Side-chain replacements in a nanobody against a protein adenylyltransferase

The binder covers a surface of helices, strands and loops on a protein adenylyltransferase from Methanomicrobiales, possibly a single domain of it. All structures and binding effects are predictions from modelled interfaces, not measurements.

Target sequence: MSPHAHKECNALSLASFLQILSTALPDLQKRFKVREIGIVGSYARGEETAESDIDILVDFSEPIGWEVVDLKEHLEDLLSHKVDLILKGGITNRPRLFQAMTRDVVYVEA

Starting nanobody, the initial lead: QVQLVESGGGLVQAGGSLRLSCAASGSVSNILVMGWYRQAPGKQRELVAAIFNYGELRYADSVKGRFTLSRDNAKNTVYLQMNSLKPEDTAVYYCNVIQDMNYWGQGTQVTVSS

Co-folded model of the target and the binder:
Amino acid sequence: MSPHAHKECNALSLASFLQILSTALPDLQKRFKVREIGIVGSYARGEETAESDIDILVDFSEPIGWEVVDLKEHLEDLLSHKVDLILKGGITNRPRLFQAMTRDVVYVEA
Amino acid sequence: QVQLVESGGGLVQAGGSLRLSCAASGSVSNILVMGWYRQAPGKQRELVAAIFNYGELRYADSVKGRFTLSRDNAKNTVYLQMNSLKPEDTAVYYCNVIQDMNYWGQGTQVTVSS
Repeated sequence: MSPHAHKECNALSLASFLQILSTALPDLQKRFKVREIGIVGSYARGEETAESDIDILVDFSEPIGWEVVDLKEHLEDLLSHKVDLILKGGITNRPRLFQAMTRDVVYVEA
Repeated sequence: QVQLVESGGGLVQAGGSLRLSCAASGSVSNILVMGWYRQAPGKQRELVAAIFNYGELRYADSVKGRFTLSRDNAKNTVYLQMNSLKPEDTAVYYCNVIQDMNYWGQGTQVTVSS
């Protein structure tokens, strides 16, 4: 694979994931109490490998239960890729991590 | 950083049993979910069993009645007792903890021979 073709595939992957999530956002909000969702980590920075999980930063509109597991599994099906969730409410008391994650996040827009 | 140490995998004949363990250490605080996923070659990673912080258990339909998850809260450790193993249970089993984010163990191979 040429370097140019590889670079274009990475950009299309992020744009493709964002488009899928944008289309699904009303369902994610209704079924899984999602308030805000975005892509972070290697996919957001264009540094992913073929084995990279998609890191997804999520904030919930209500206290959650099993939705954290159900959302993860739903997103893996939707994106056909391994997903790791980062809970925004869970990192607010870790200022350096919070700043790093929110600095690089590419939020999904409805 | 939360570190997960897994043990207990291996090779077993169909109908046999194995017990996996996973201990969480490091920056452990309020763990929401502990459990096990598995991934067979060419398949997507799937949830096997998990326990939510109130003690509520969930199992994949394919393992219900054969696998039992238990947790030692004082040690932040979960155990997966796998009975009546079948060849289709062959996979790498990954410990998973959801706290502020997902943490994963290195994986332990379970191989069930017919």

Numbering is sequential along each chain and follows no antibody scheme. Replacements are always in the binder, and each variant is built on and compared with the current lead.

R58I replaces a CDR2 arginine that lies against target Trp66 and forms a salt bridge with target Asp70. The sequence containing R58I is predicted to bind far more loosely. It cannot be placed reliably on the target, plausibly because isoleucine lacks the charge and reach to pair with Asp70.

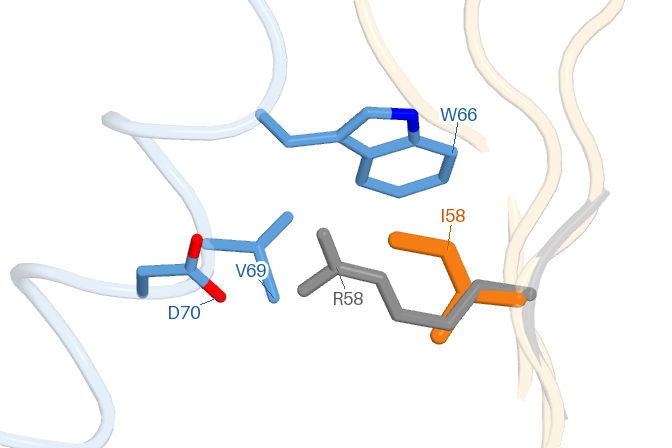
R58I overlaid on the earlier pose near target Trp66, Val69 and Asp70, with the old side chain gray, the new one orange and target residues blue. Only one of the repeated predictions is pictured each time, with dashes for its possible hydrogen bonds; the text counts only contacts that most of the models share.

V28T changes a CDR1 valine with no stable target contact. Owing to V28T, the modelled complex weakens. Its pose becomes uncertain, which the contacts do not explain.

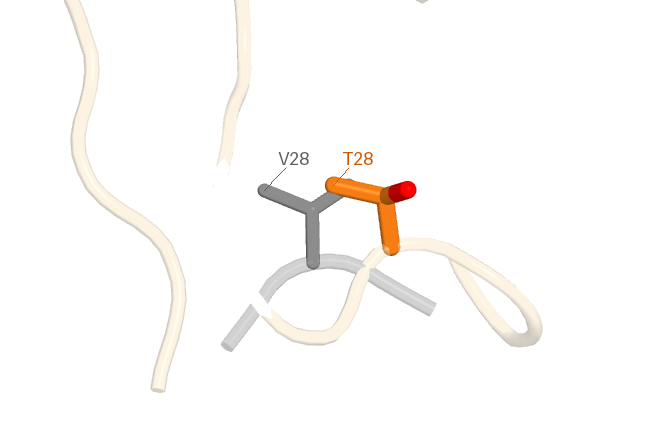
V28T, with no target residue close enough to draw.

E56I replaces a CDR2 glutamate that rests against target Trp66 and hydrogen-bonds to it. In the model, E56I renders the binder far less sticky. No dependable pose emerges, perhaps because isoleucine cannot accept a hydrogen bond from the indole ring.

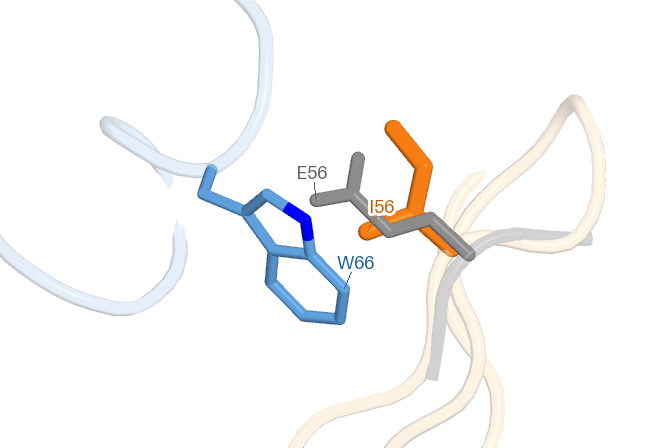
E56I overlaid on the earlier pose beside target Trp66.

F52N/N102Q alters two loops. In CDR2, Phe52 covers target Gly65 and Trp66; in CDR3, Asn102 touches target Lys72 and Asp84 and hydrogen-bonds to the Leu85 backbone. This sequence is predicted to bind more tightly and becomes the current lead. Asn52 retains Trp66, and binder Tyr54 takes over at Gly65. Gln102 stays against Lys72 and now hydrogen-bonds to Asp84 and the target Val83 backbone, while binder Trp104 leaves Lys72. The longer amide may suit this polar strand, but neither replacement can be credited alone.

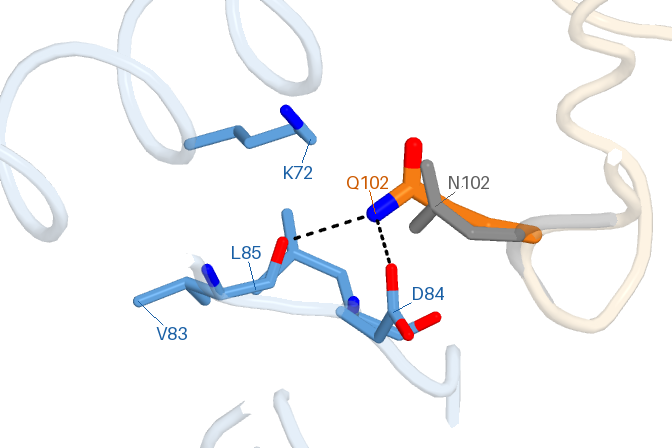
N102Q with target Lys72, Val83, Asp84 and Leu85.

V28T recurs on this lead, where Val28 again has no lasting target contact. The modelled complex stays about as strong as before, and Val28 is kept. Thr28 also lacks a partner, so the earlier loss seems specific to the starting design.

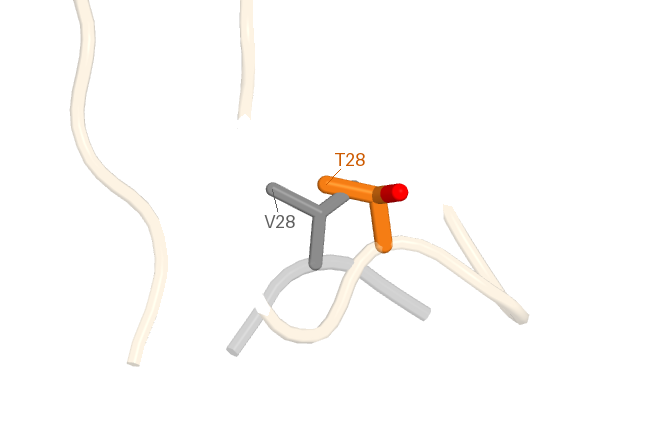
V28T on the updated lead, with no target residue in range.

Q99K changes a CDR3 glutamine that only grazes target Leu87. It leaves the binder about as sticky in the model and is not adopted. Lys99 is equally peripheral, and a new contact between binder Gln1 and target Arg94 brings no evident benefit.

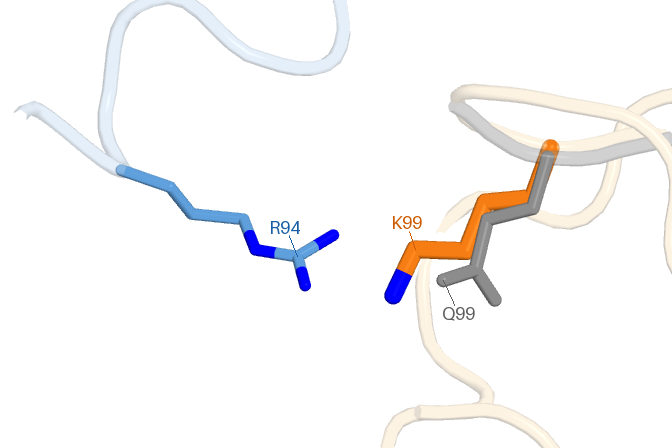
Q99K with target Arg94.

L32Y/R58V replaces CDR1 Leu32, which brushes target Ile64 and Leu87, and Arg58, the partner of target Trp66 and Asp70. The sequence containing both is predicted to bind more loosely. Tyr32 settles against Ile64 and Leu87, and binder Ser29 and Tyr54 gain hydrogen bonds to the target backbone. Val58 keeps Trp66 but loses the salt bridge, and the Glu56 hydrogen bond to Trp66 is among other losses. These may outweigh the gains, although the two replacements are not separated.

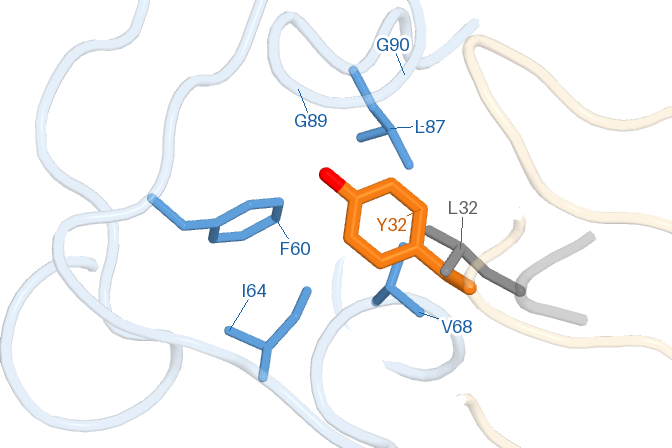
L32Y with target Phe60, Ile64, Val68, Leu87, Gly89 and Gly90.

M101R replaces a CDR3 methionine resting on target Ile86 and Leu97. Owing to M101R, the modelled complex strengthens, and this variant becomes the current lead. Arg101 keeps Ile86, gives up Leu97 and forms a salt bridge with target Asp84, while binder Gln102 loses its hydrogen bonds to Val83 and Asp84. Arginine probably fits because its aliphatic stem covers the isoleucine while its charged tip reaches the carboxylate.

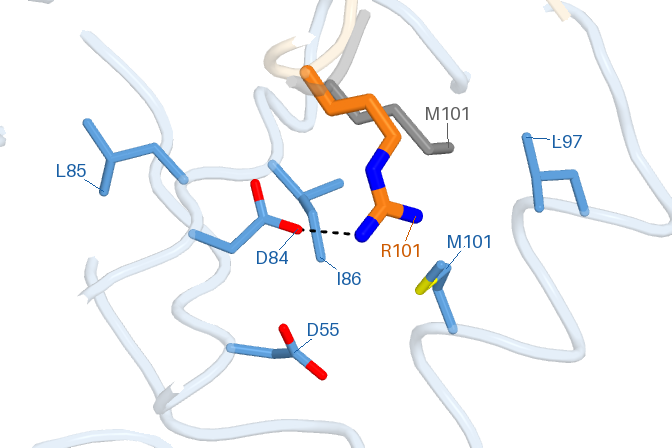
M101R with target Asp55, Asp84, Leu85, Ile86, Leu97 and Met101.

R101H replaces that arginine, which spans target Asp84 and Ile86. In the model it makes the binder less sticky. His101 still touches Ile86 but offers Asp84 only a hydrogen bond, suggesting that the mostly neutral ring is a poor substitute for a full charge.

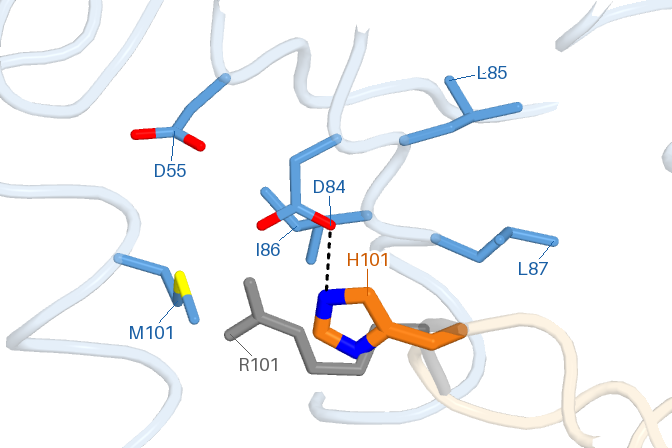
R101H with target Asp55, Asp84, Leu85, Ile86, Leu87 and Met101.

Y54D replaces the CDR2 tyrosine lying over target Gly65. The resulting sequence is predicted to bind more loosely. Asp54 holds no consistent contact. Glycine leaves its backbone exposed, and a flat ring probably covers it better than a short, charged group.

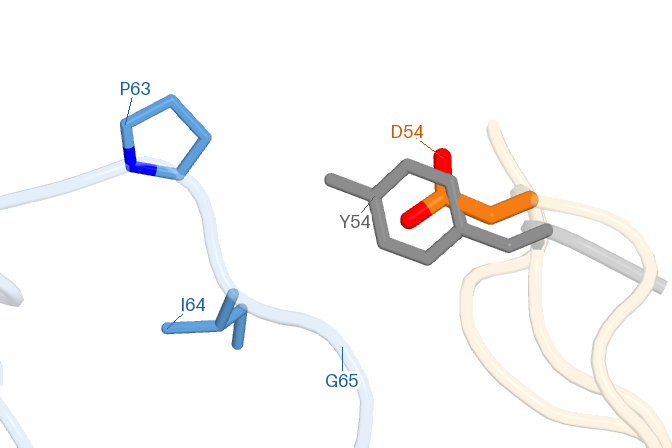
Y54D with target Pro63, Ile64 and Gly65.

N52G/R101I changes Asn52, which contacts target Trp66, and Arg101, which contacts target Asp84 and Ile86. Owing to the pair, the modelled complex weakens. Gly52 scarcely reaches Trp66, and Ile101 keeps only Ile86. The binder shifts, forming salt bridges from Arg45 to target Asp53 and from Arg58 to target Glu73, but losing the Tyr54 contact with Gly65 and the Glu56 hydrogen bond to Trp66. Either replacement could be responsible.

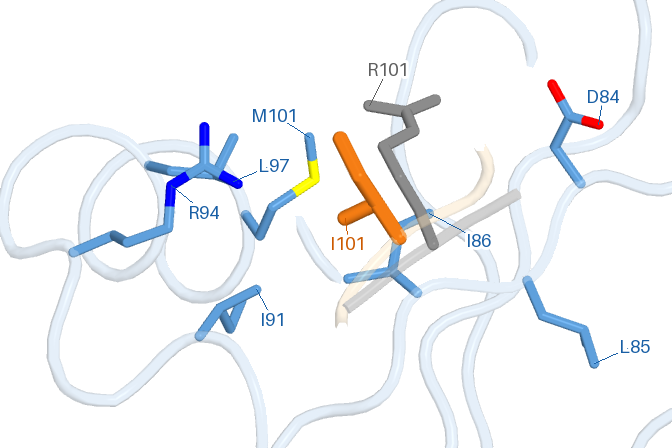
R101I with target Asp84, Leu85, Ile86, Ile91, Arg94, Leu97 and Met101.

N53V changes a CDR2 asparagine that skims target Ile64 and Gly65. The binder is predicted to be about as sticky as before, and Asn53 stays. Val53 only brushes Ile64, probably too lightly for its hydrophobicity to matter.

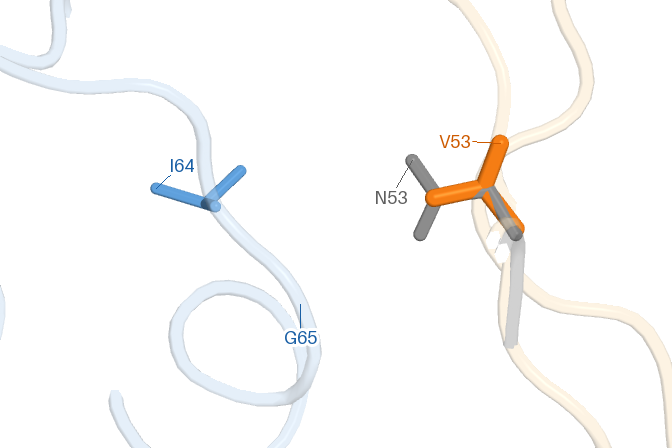
N53V with target Ile64 and Gly65.

R58K replaces the arginine at target Trp66 and Asp70 with another cation. The sequence containing R58K is predicted to bind more loosely. Lys58 keeps both interactions, so the contacts alone do not explain the loss. The flat guanidinium group may meet the indole and carboxylate better than an amine does.

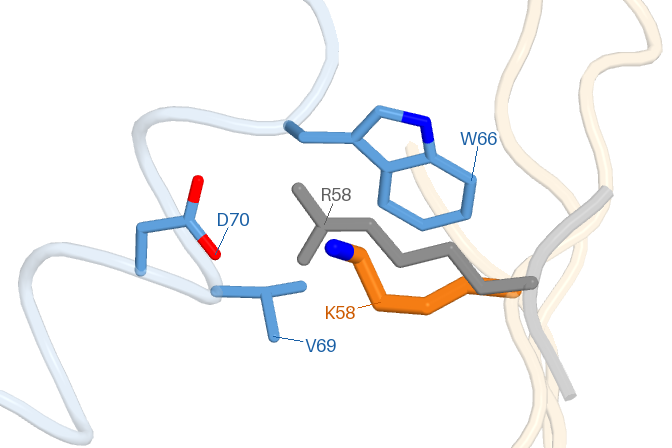
R58K with target Trp66, Val69 and Asp70.

N53I again replaces the asparagine at the margin of target Ile64 and Gly65. The modelled complex remains about as strong, and the lead is unchanged. Like valine, Ile53 merely grazes Ile64, consistent with a tolerant edge position.

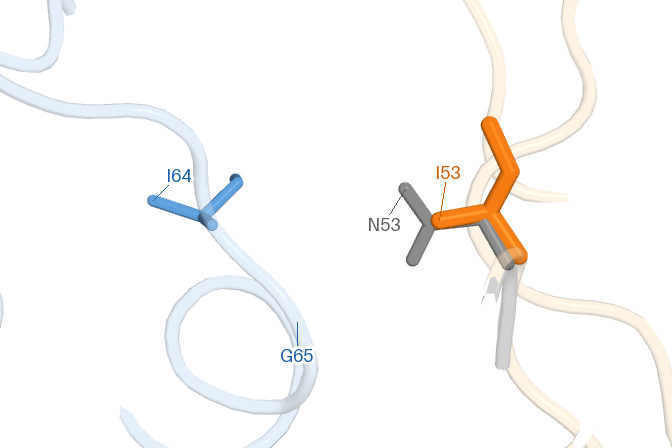
N53I with target Ile64 and Gly65.

Y54V exchanges the ring over target Gly65 for a small branched group. It renders the binder less sticky in the model. Val54 makes no lasting contact, so the loss with aspartate probably reflects more than charge: both residues seem too short.

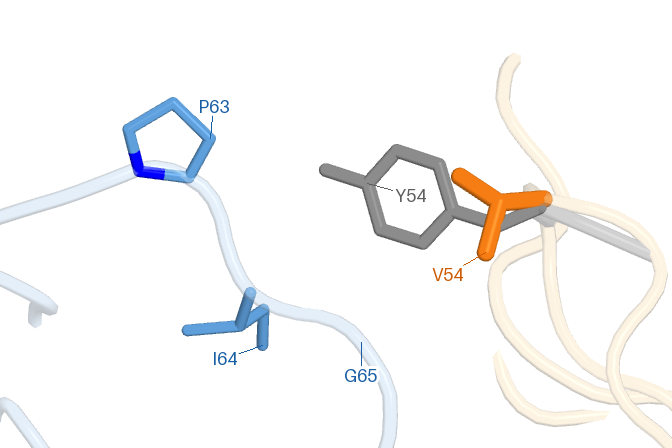
Y54V with target Pro63, Ile64 and Gly65.

Y54S/Q99F replaces Tyr54, over target Gly65, and Gln99, at the fringe of target Leu87. This sequence is predicted to bind far more loosely. Ser54 loses its hold on the target, and Phe99 remains marginal. The direction matches the other short residues at position 54, but Phe99 may add to the size of the loss.

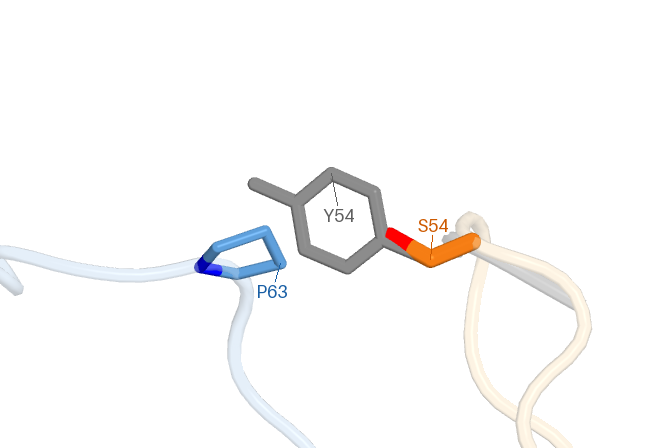
Y54S with target Pro63, the old binder overlaid on the new pose.

I98W replaces a CDR3 isoleucine that contacts target Val68. Owing to I98W, the modelled complex strengthens, and this variant becomes the current lead. Trp98 reaches target Val68, Lys72, Leu85 and Leu87, probably filling a largely hydrophobic space between helix and strand. Binder Leu32 now rests on target Ile64 and Asn53 hydrogen-bonds to its backbone, while Arg101 leaves Ile86.

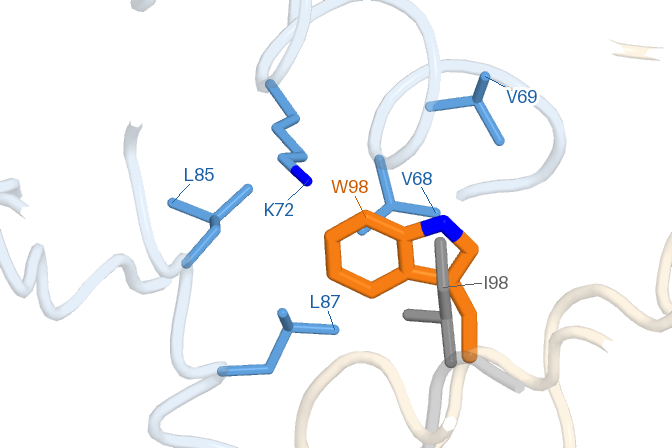
I98W with target Val68, Val69, Lys72, Leu85 and Leu87.

W98E replaces the tryptophan spanning target Val68, Lys72, Leu85 and Leu87. In the model it makes the binder less sticky. Glu98 keeps only Val68 and forms no salt bridge with Lys72, though binder Arg101 regains Ile86. The site appears to reward nonpolar bulk over complementary charge.

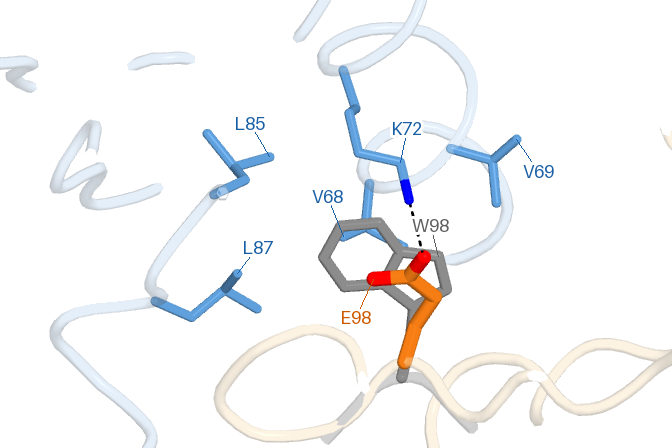
W98E with target Val68, Val69, Lys72, Leu85 and Leu87.

The best design overall carries F52N/I98W/M101R/N102Q. It has a confidently modelled interface and is predicted to bind far more tightly than the starting nanobody.

Final sequence: QVQLVESGGGLVQAGGSLRLSCAASGSVSNILVMGWYRQAPGKQRELVAAINNYGELRYADSVKGRFTLSRDNAKNTVYLQMNSLKPEDTAVYYCNVWQDRQYWGQGTQVTVSS

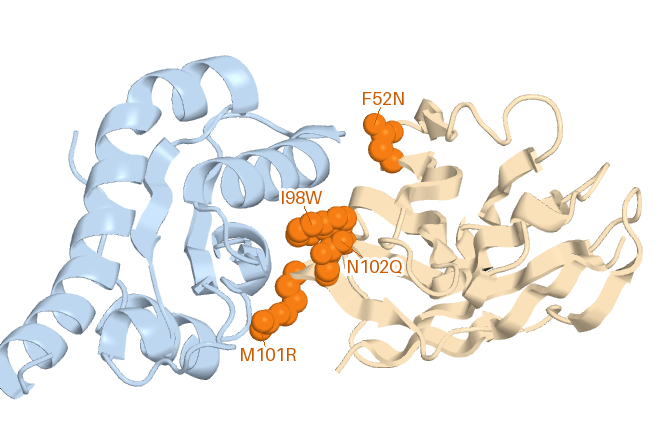
The final complex, with the target pale blue, the binder pale orange and side chains that differ from the start as orange spheres.

The predictions favor a binder anchored through CDR2 and CDR3. In CDR2, they favor Arg58 against target Trp66 and Asp70, Glu56 as a hydrogen-bond acceptor for Trp66, and the Tyr54 ring over Gly65. In CDR3, they favor a large aromatic at position 98 between target Val68, Lys72, Leu85 and Leu87, and a long cation at 101 for target Asp84. Binder Asn52 and Gln102 are supported only as a pair. Binder Asp100 pairs with the target Leu87 backbone and Arg94, but is never varied.

The predictions disfavor isoleucine at binder position 56, isoleucine or even lysine at 58, short side chains at 54, glutamate at 98 and histidine at 101. No replacement tried at the peripheral positions 28, 53 and 99 offers a predicted gain.